Client: The target is a bacterial thiol peroxidase: MPSVTLKGNPMQLSGPLPEVGHSAPNATLINNDLAPVDLDSFRGKIVVLSVVPSLDTPICDMQTRRFNQEAEKMGERVQVLTISMDLPFAQKRWCGAAGIERVMTLSDYQNAEFGTKYGVLIPALRLLARAVFVVDAKGVIRYVQLVPEIGQEPDYAPVLEAVKGLMQA

The starting minibinder is: GEPLDLPPEFYRNLPPELIAKMERLEDLYDRLVALARREGLSKAEFRREMREIRREMDERARGMPEPEQRYVQNRAEAVMELLDAQ

Here is the predicted structure of the unmutated complex.
Amino acid sequence: MPSVTLKGNPMQLSGPLPEVGHSAPNATLINNDLAPVDLDSFRGKIVVLSVVPSLDTPICDMQTRRFNQEAEKMGERVQVLTISMDLPFAQKRWCGAAGIERVMTLSDYQNAEFGTKYGVLIPALRLLARAVFVVDAKGVIRYVQLVPEIGQEPDYAPVLEAVKGLMQA
Amino acid sequence: GEPLDLPPEFYRNLPPELIAKMERLEDLYDRLVALARREGLSKAEFRREMREIRREMDERARGMPEPEQRYVQNRAEAVMELLDAQ
């Protein structure tokens, strides 16, 4: 089983991550209004799956704000989804306080379906690892980054390069 | 994977009352985030302030049924571990 670290201590993940070239698994998540949302419903857009442990921490806040800024530059062809185990009300409060308009927050709290299918659940904490997936308009994974230490930000440059490459295709 | 001490069906059936109770704890999570963003705190000062906020969370959770109280405690502990890593 893959692992990441928290303060250098190994934290086991729920399974392997899907690979570049594979179809992005569907998962049902819960939006800020407690309505179910299927990931497959975003077919037709380039999707950035911005996976964070909890929006109630500064690093997750920074990651989500950074992708919101980048999404504003990229236009309507790109959708950023921030996915966490936070309850939907906490995500809604965070969005309101942050003034976020381009990023959509989705919760995996109910069944951990996303975390399980994408291999990014940390069962010991019932939180998600920090990761980024880029999915093309046909639902194929084109980029994967798993951040090896949960307390650190992702490397944004390769994510943005992957999105830019898809937009030019 | 399953969370420690809570069955999977608990999460699928979270009652609206627990959701409302968690909303009333949001000011404490706001204080944790604000604490984590403060500059100039020693590690000891940061941990002391976290313990104070945790004590208040536990007091507010004390009237909840056992499964709900455990959910509150598990989440608080997990978030505090993340904050201590930063």

Consultant: All structures and binding effects here are predictions, not measurements, and may be mistaken.

Client: The first variant carries G1→F, E23→R, R75→I and D84→E. What do the original residues touch?

Consultant: G1 has no steady partner, E23 rests on target F89, and R75 and D84 form salt bridges with target D86 and K7. The variant comes out far behind in the prediction, with no reliable placement on the target. Losing R75's charge may contribute, but four simultaneous mutations obscure the cause.

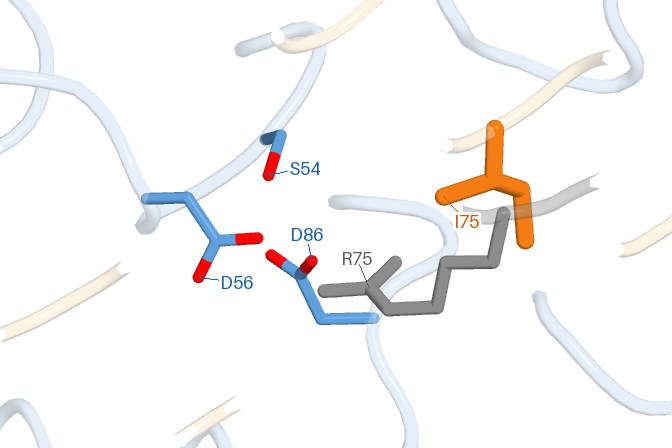
R75→I near target S54, D56 and D86, with the old side chain gray, the new one orange and the target blue. Each close-up shows one of several predicted models, with close polar atoms joined by dashes; only those that persist from model to model count as bonds in the text.

Client: What about Y11→K, Y29→H, L82→V and A85→W?

Consultant: Y11 meets target R126, Y29 meets D56, L82 nestles among P53, T57 and L127, and A85 lies against L6 and K7. The set is predicted to be very harmful, and the binding pose is uncertain. Tryptophan may crowd a spot that suits alanine.

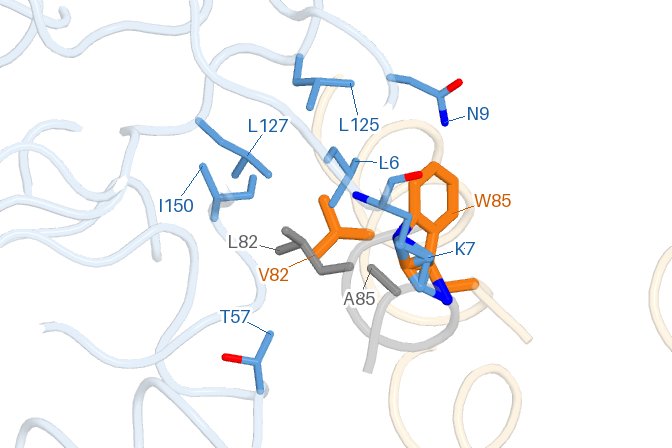
L82→V and A85→W near target L6, K7, T57 and L127.

Client: And R24→E, E26→Y, N74→H and E81→L?

Consultant: R24 and N74 lack steady contacts, while E26 touches target F89 and pairs with R93, and E81 pairs with K7. This variant comes out ahead in the prediction and becomes the current lead, with all four carried forward.

Y26 lies against target A90 and R93 and hydrogen-bonds to D56. H74 bonds to the target's A124 backbone and rests on L125. L81 only grazes target L6 and L125, and E24 stays free. The two rings, combining packing with hydrogen bonding, plausibly outweigh the lost salt bridges, though neither is isolated.

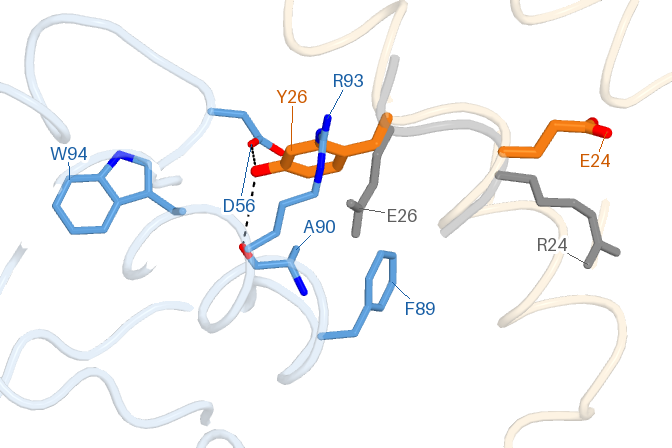
E26→Y and R24→E, with target D56, F89, A90 and R93.

Client: How do V72→W and R75→F compare with that lead?

Consultant: V72 has no steady partner, whereas R75 now bonds to target S54 and pairs with D56 and D86. The prediction puts them far behind. W72 finds no contact, F75 merely brushes target L127, and binder Y26 loses its hydrogen bond. A nonpolar ring probably suits this acidic patch poorly.

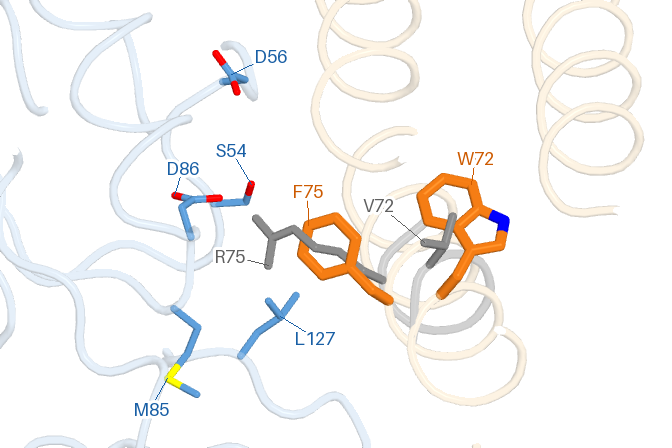
R75→F and V72→W, with target S54, D56, D86 and L127.

Client: Then E2→D and L14→V?

Consultant: E2 skims target A124, and loop residue L14 lies against L87 and Y109. These are predicted to be very harmful. D2 skims target R126 instead, V14 loses both partners, and the hydrogen bonds from binder Y26 and H74 disappear. Valine may be too short to reach.

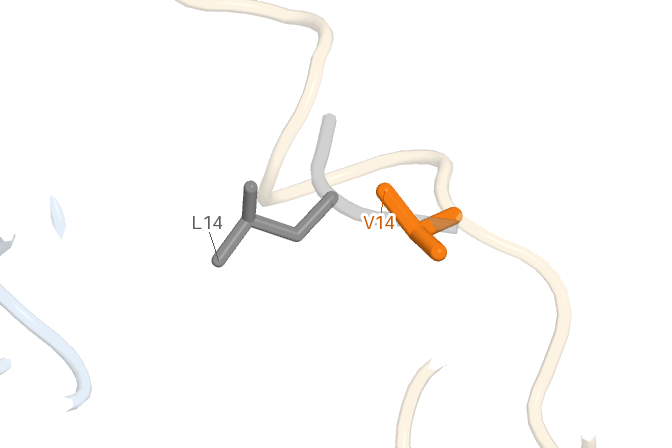
L14→V, with the old binder laid onto the new pose and no target residue near enough to draw.

Client: What happens with G1→W and Y71→W?

Consultant: G1 is in faint contact with target A124, and Y71 leans on L87. The pair comes out behind in the prediction. W1 covers target A124 and L125, and W71 keeps L87, so the contacts don't explain the setback.

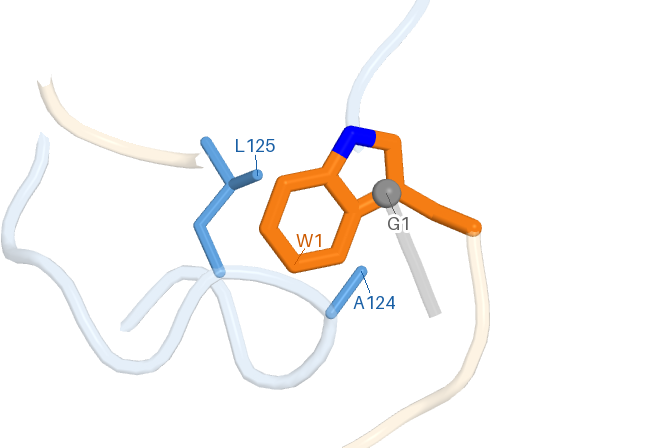
G1→W beside target A124 and L125.

Client: And R75→E with Q86→R?

Consultant: R75 engages target S54, D56 and D86, while the terminal Q86 touches target I59 and bonds to its backbone. This variant is predicted to be very harmful and has no dependable pose. Glutamate facing two aspartates would likely be repelled.

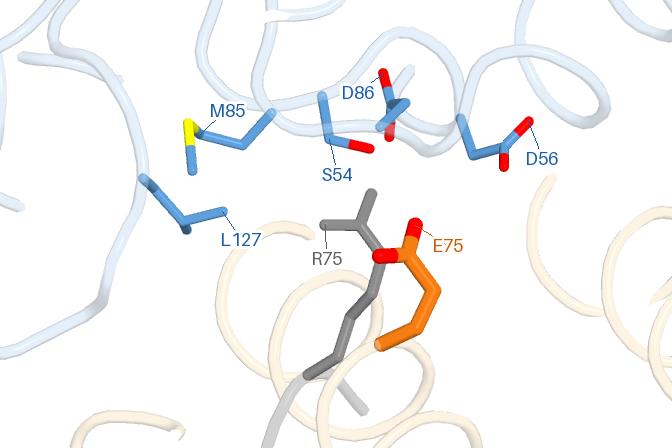
R75→E near target S54, D56 and D86.

Client: What about Y11→I and V79→F?

Consultant: Y11 touches target Q110 and R126, and V79 scarcely reaches S54, D56 and T57. In the prediction this pair comes out ahead, so both join the current lead. I11 keeps target R126, F79 sits firmly against all three of valine's neighbours, and binder Q86 gains a hydrogen bond to target T57. The larger ring plausibly fills a gap, though I11 may share the credit.

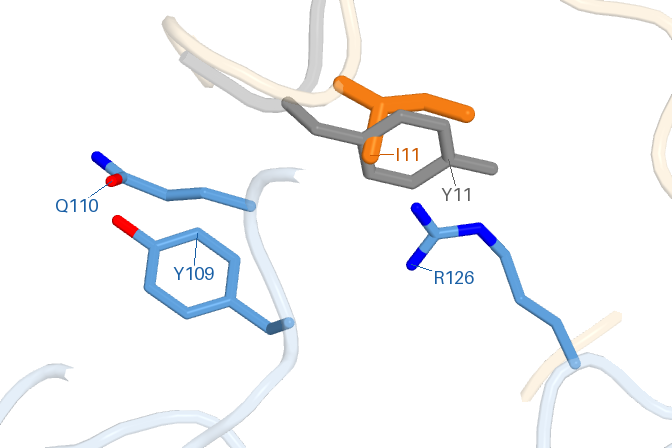
Y11→I, with target Y109, Q110 and R126.

Client: Next are E23→K, A36→L, R37→I and Y71→F.

Consultant: E23 rests on target F89, A36 now has no steady partner, R37 grazes P58 and D61, and Y71 grazes L87. Together they come out far behind in the prediction, without a trustworthy pose. These mostly light contacts offer no clear explanation.

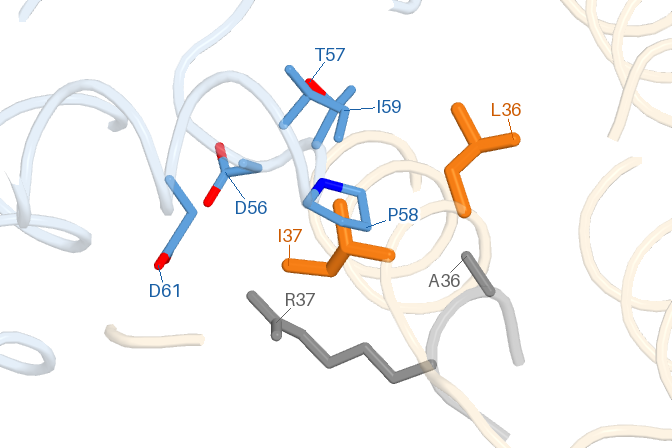
R37→I and A36→L laid onto the earlier pose, near target P58, I59 and D61.

Client: How about M22→Y and L82→V?

Consultant: M22 spans target L87 and F89, and L82 sits among P53, T57 and L127. The combination is predicted to be harmful. Y22 keeps both partners, but V82 retains only P53, suggesting that valine underfills this pocket.

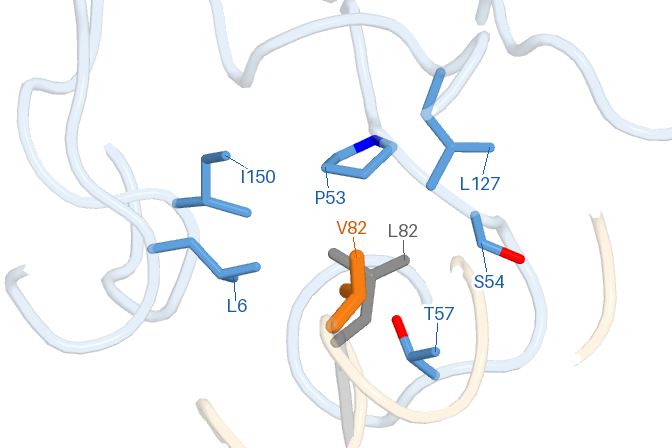
L82→V near target P53, T57 and L127.

Client: And H74→D with L81→E?

Consultant: H74 bonds to the target's A124 backbone and lies on L125, while L81 brushes L6 and L125. The variant comes out far behind in the prediction, with its placement unresolved. Two acids probably fit this nonpolar patch badly, although the starting design accommodates E81.

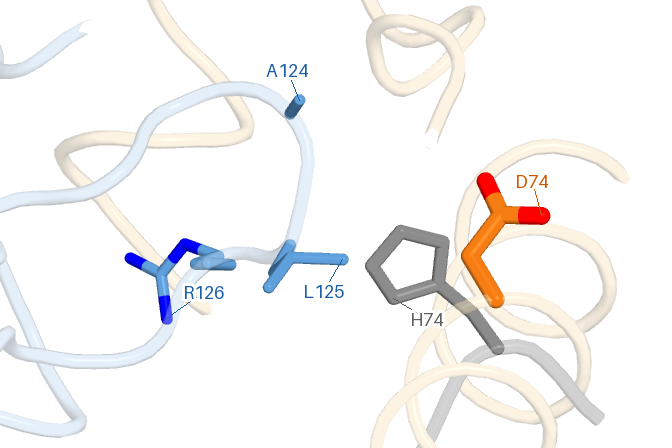
H74→D near target A124, L125 and R126.

Client: What of D30→T and Q86→R?

Consultant: D30 forms a salt bridge with target R93, and Q86 bonds to T57 and the I59 backbone. Replacing them is predicted to be harmful. Neither new residue holds a steady contact, so the lost polar links are the likely cost.

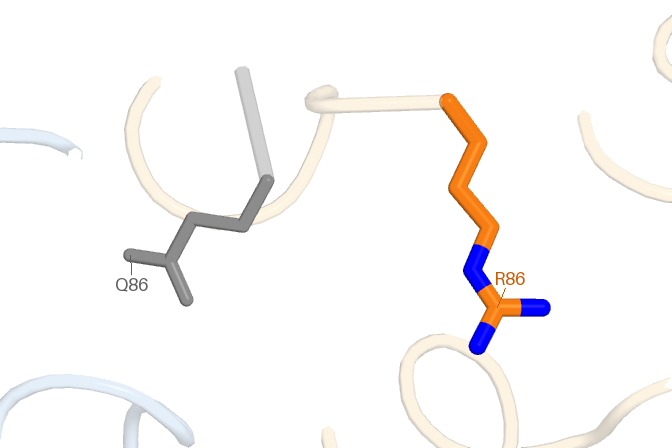
Q86→R, with the old binder laid onto the new pose and no target residue within drawing range.

Client: Then Y26→P and D30→N?

Consultant: Y26 bonds to target D56 and lies against F89, A90 and R93, and D30 pairs with R93. The prediction leaves this variant far behind. Both positions lose their contacts. Proline lacks tyrosine's reach and may distort the second helix, while asparagine lacks the charge for a salt bridge.

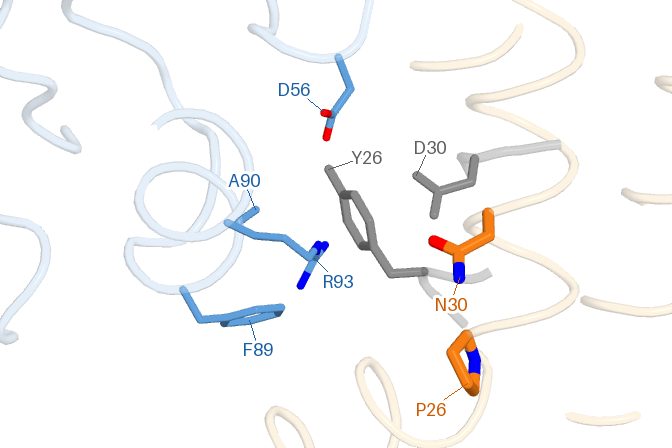
Y26→P and D30→N, with target D56, F89, A90 and R93.

Client: What about V33→G and L82→F?

Consultant: V33 touches target D56, and L82 occupies its pocket by P53, T57 and L127. These are predicted to be very harmful. G33 loses its contact, and F82 keeps target P53 but trades T57 and L127 for L6 and I150. The ring may fit less well than leucine, and glycine may also loosen its helix.

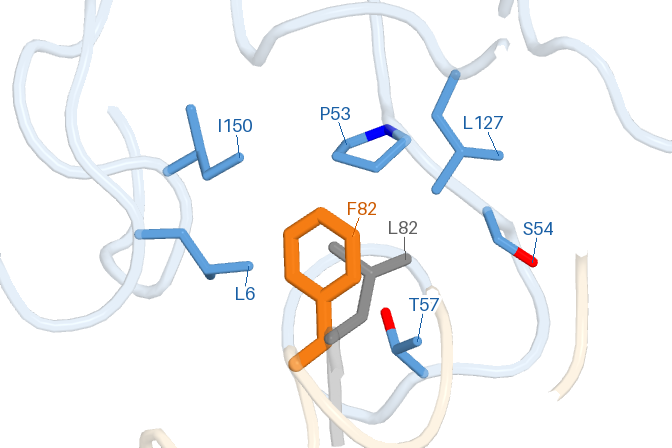
L82→F among target L6, P53, T57, L127 and I150.

Client: And L14→F with F79→L?

Consultant: L14 meets target L87 and Y109, and F79 covers S54, D56 and T57. The swap comes out far behind in the prediction, and no convincing pose emerges. Both sites remain hydrophobic, so shape probably matters at one or both.

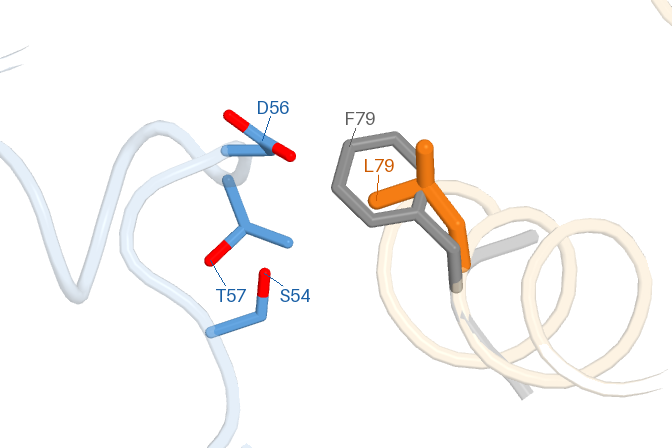
F79→L near target S54, D56 and T57.

Client: How do R12→Y and R47→F fare?

Consultant: R12 bonds to target N111 and, through its own backbone, to Q110. R47 sits near the like-charged target K7. The pair is predicted to be very harmful. F47 has no steady partner, Y12 moves to target L121, and the binder's N-terminal contacts rearrange. Losing R12's bonds may outweigh any relief from repulsion.

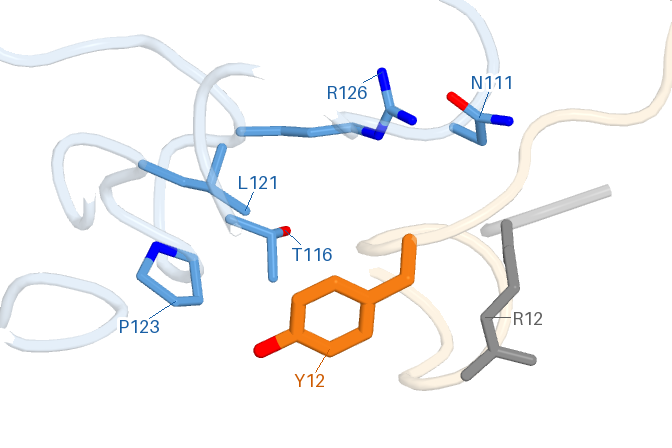
R12→Y, with the old binder laid onto the new pose, near target N111, L121 and R126.

Client: And Y26→V with A85→E?

Consultant: Y26 spans target D56, F89, A90 and R93, while A85 sits against L6 and K7. This variant comes out far behind in the prediction, with no assured binding position. Valine cannot supply tyrosine's ring or hydroxyl, and glutamate may be too large at 85, despite the nearby lysine.

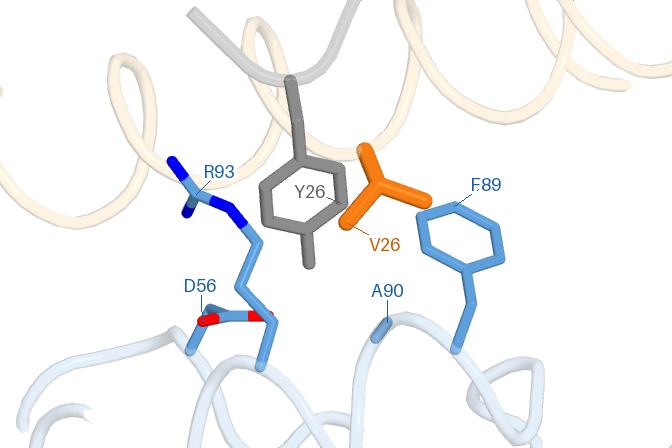
Y26→V laid onto the earlier pose, with target D56, F89, A90 and R93.

Client: What about I19→L and K21→F?

Consultant: I19 lightly touches target F89, and K21 has no steady partner. The pair is predicted to be helpful, and both are kept. L19 skims target L87 and F89, F21 makes no steady contact, and binder R75 loses its salt bridge to target D86. The contacts don't account for the gain.

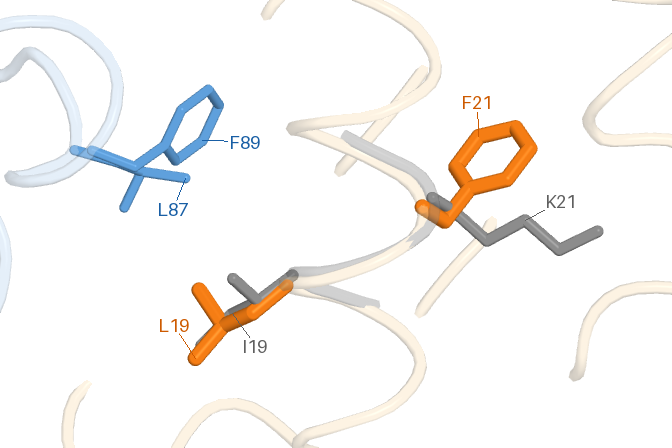
I19→L and K21→F, with target L87 and F89.

Client: Which design is best overall?

Consultant: That last variant, which comes out far ahead of the start in the prediction and has a confidently modelled interface. It carries Y11→I, I19→L, K21→F, R24→E, E26→Y, N74→H, V79→F and E81→L: GEPLDLPPEFIRNLPPELLAFMEELYDLYDRLVALARREGLSKAEFRREMREIRREMDERARGMPEPEQRYVQHRAEAFMLLLDAQ

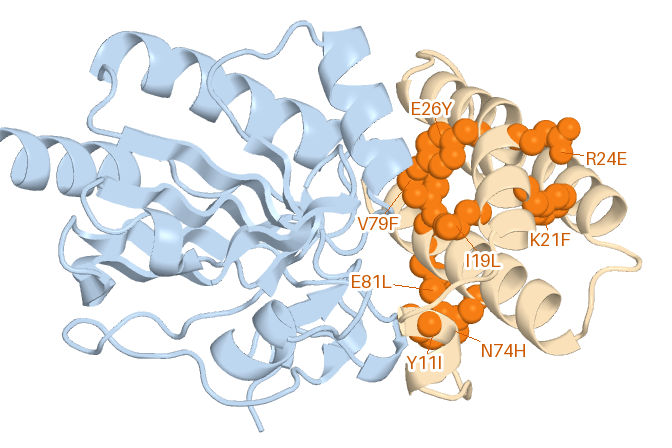
The final complex, with the target pale blue, the binder pale orange and side chains that differ from the start as orange spheres.

Client: So what does this target want from a binder?

Consultant: The predictions favor well-fitted packing along the binder's second and fourth helices, though mutations come in groups, so individual preferences are inferences. They favor tyrosine at binder 26, bridging target D56 and the F89–R93 helix, and histidine at 74, bonding to the target's A124 backbone. They also favor phenylalanine at 79 against target S54, D56 and T57, leucine at 82 between P53, T57 and L127, leucine at 14 by Y109, and a small residue at 85 by L6 and K7.

The favored polar links are binder R12 with target Q110 and N111, D30 with R93, and Q86 with T57 and I59. Arginine is also preferred at 75, although it ends up bonding to the target's M85 backbone instead of pairing with D86.

The predictions argue against acids at binder 74 or 75, nonpolar replacements for R75, shrinking Y26 or F79, and resizing L14 or L82. Extra bulk alone brings no dependable gain.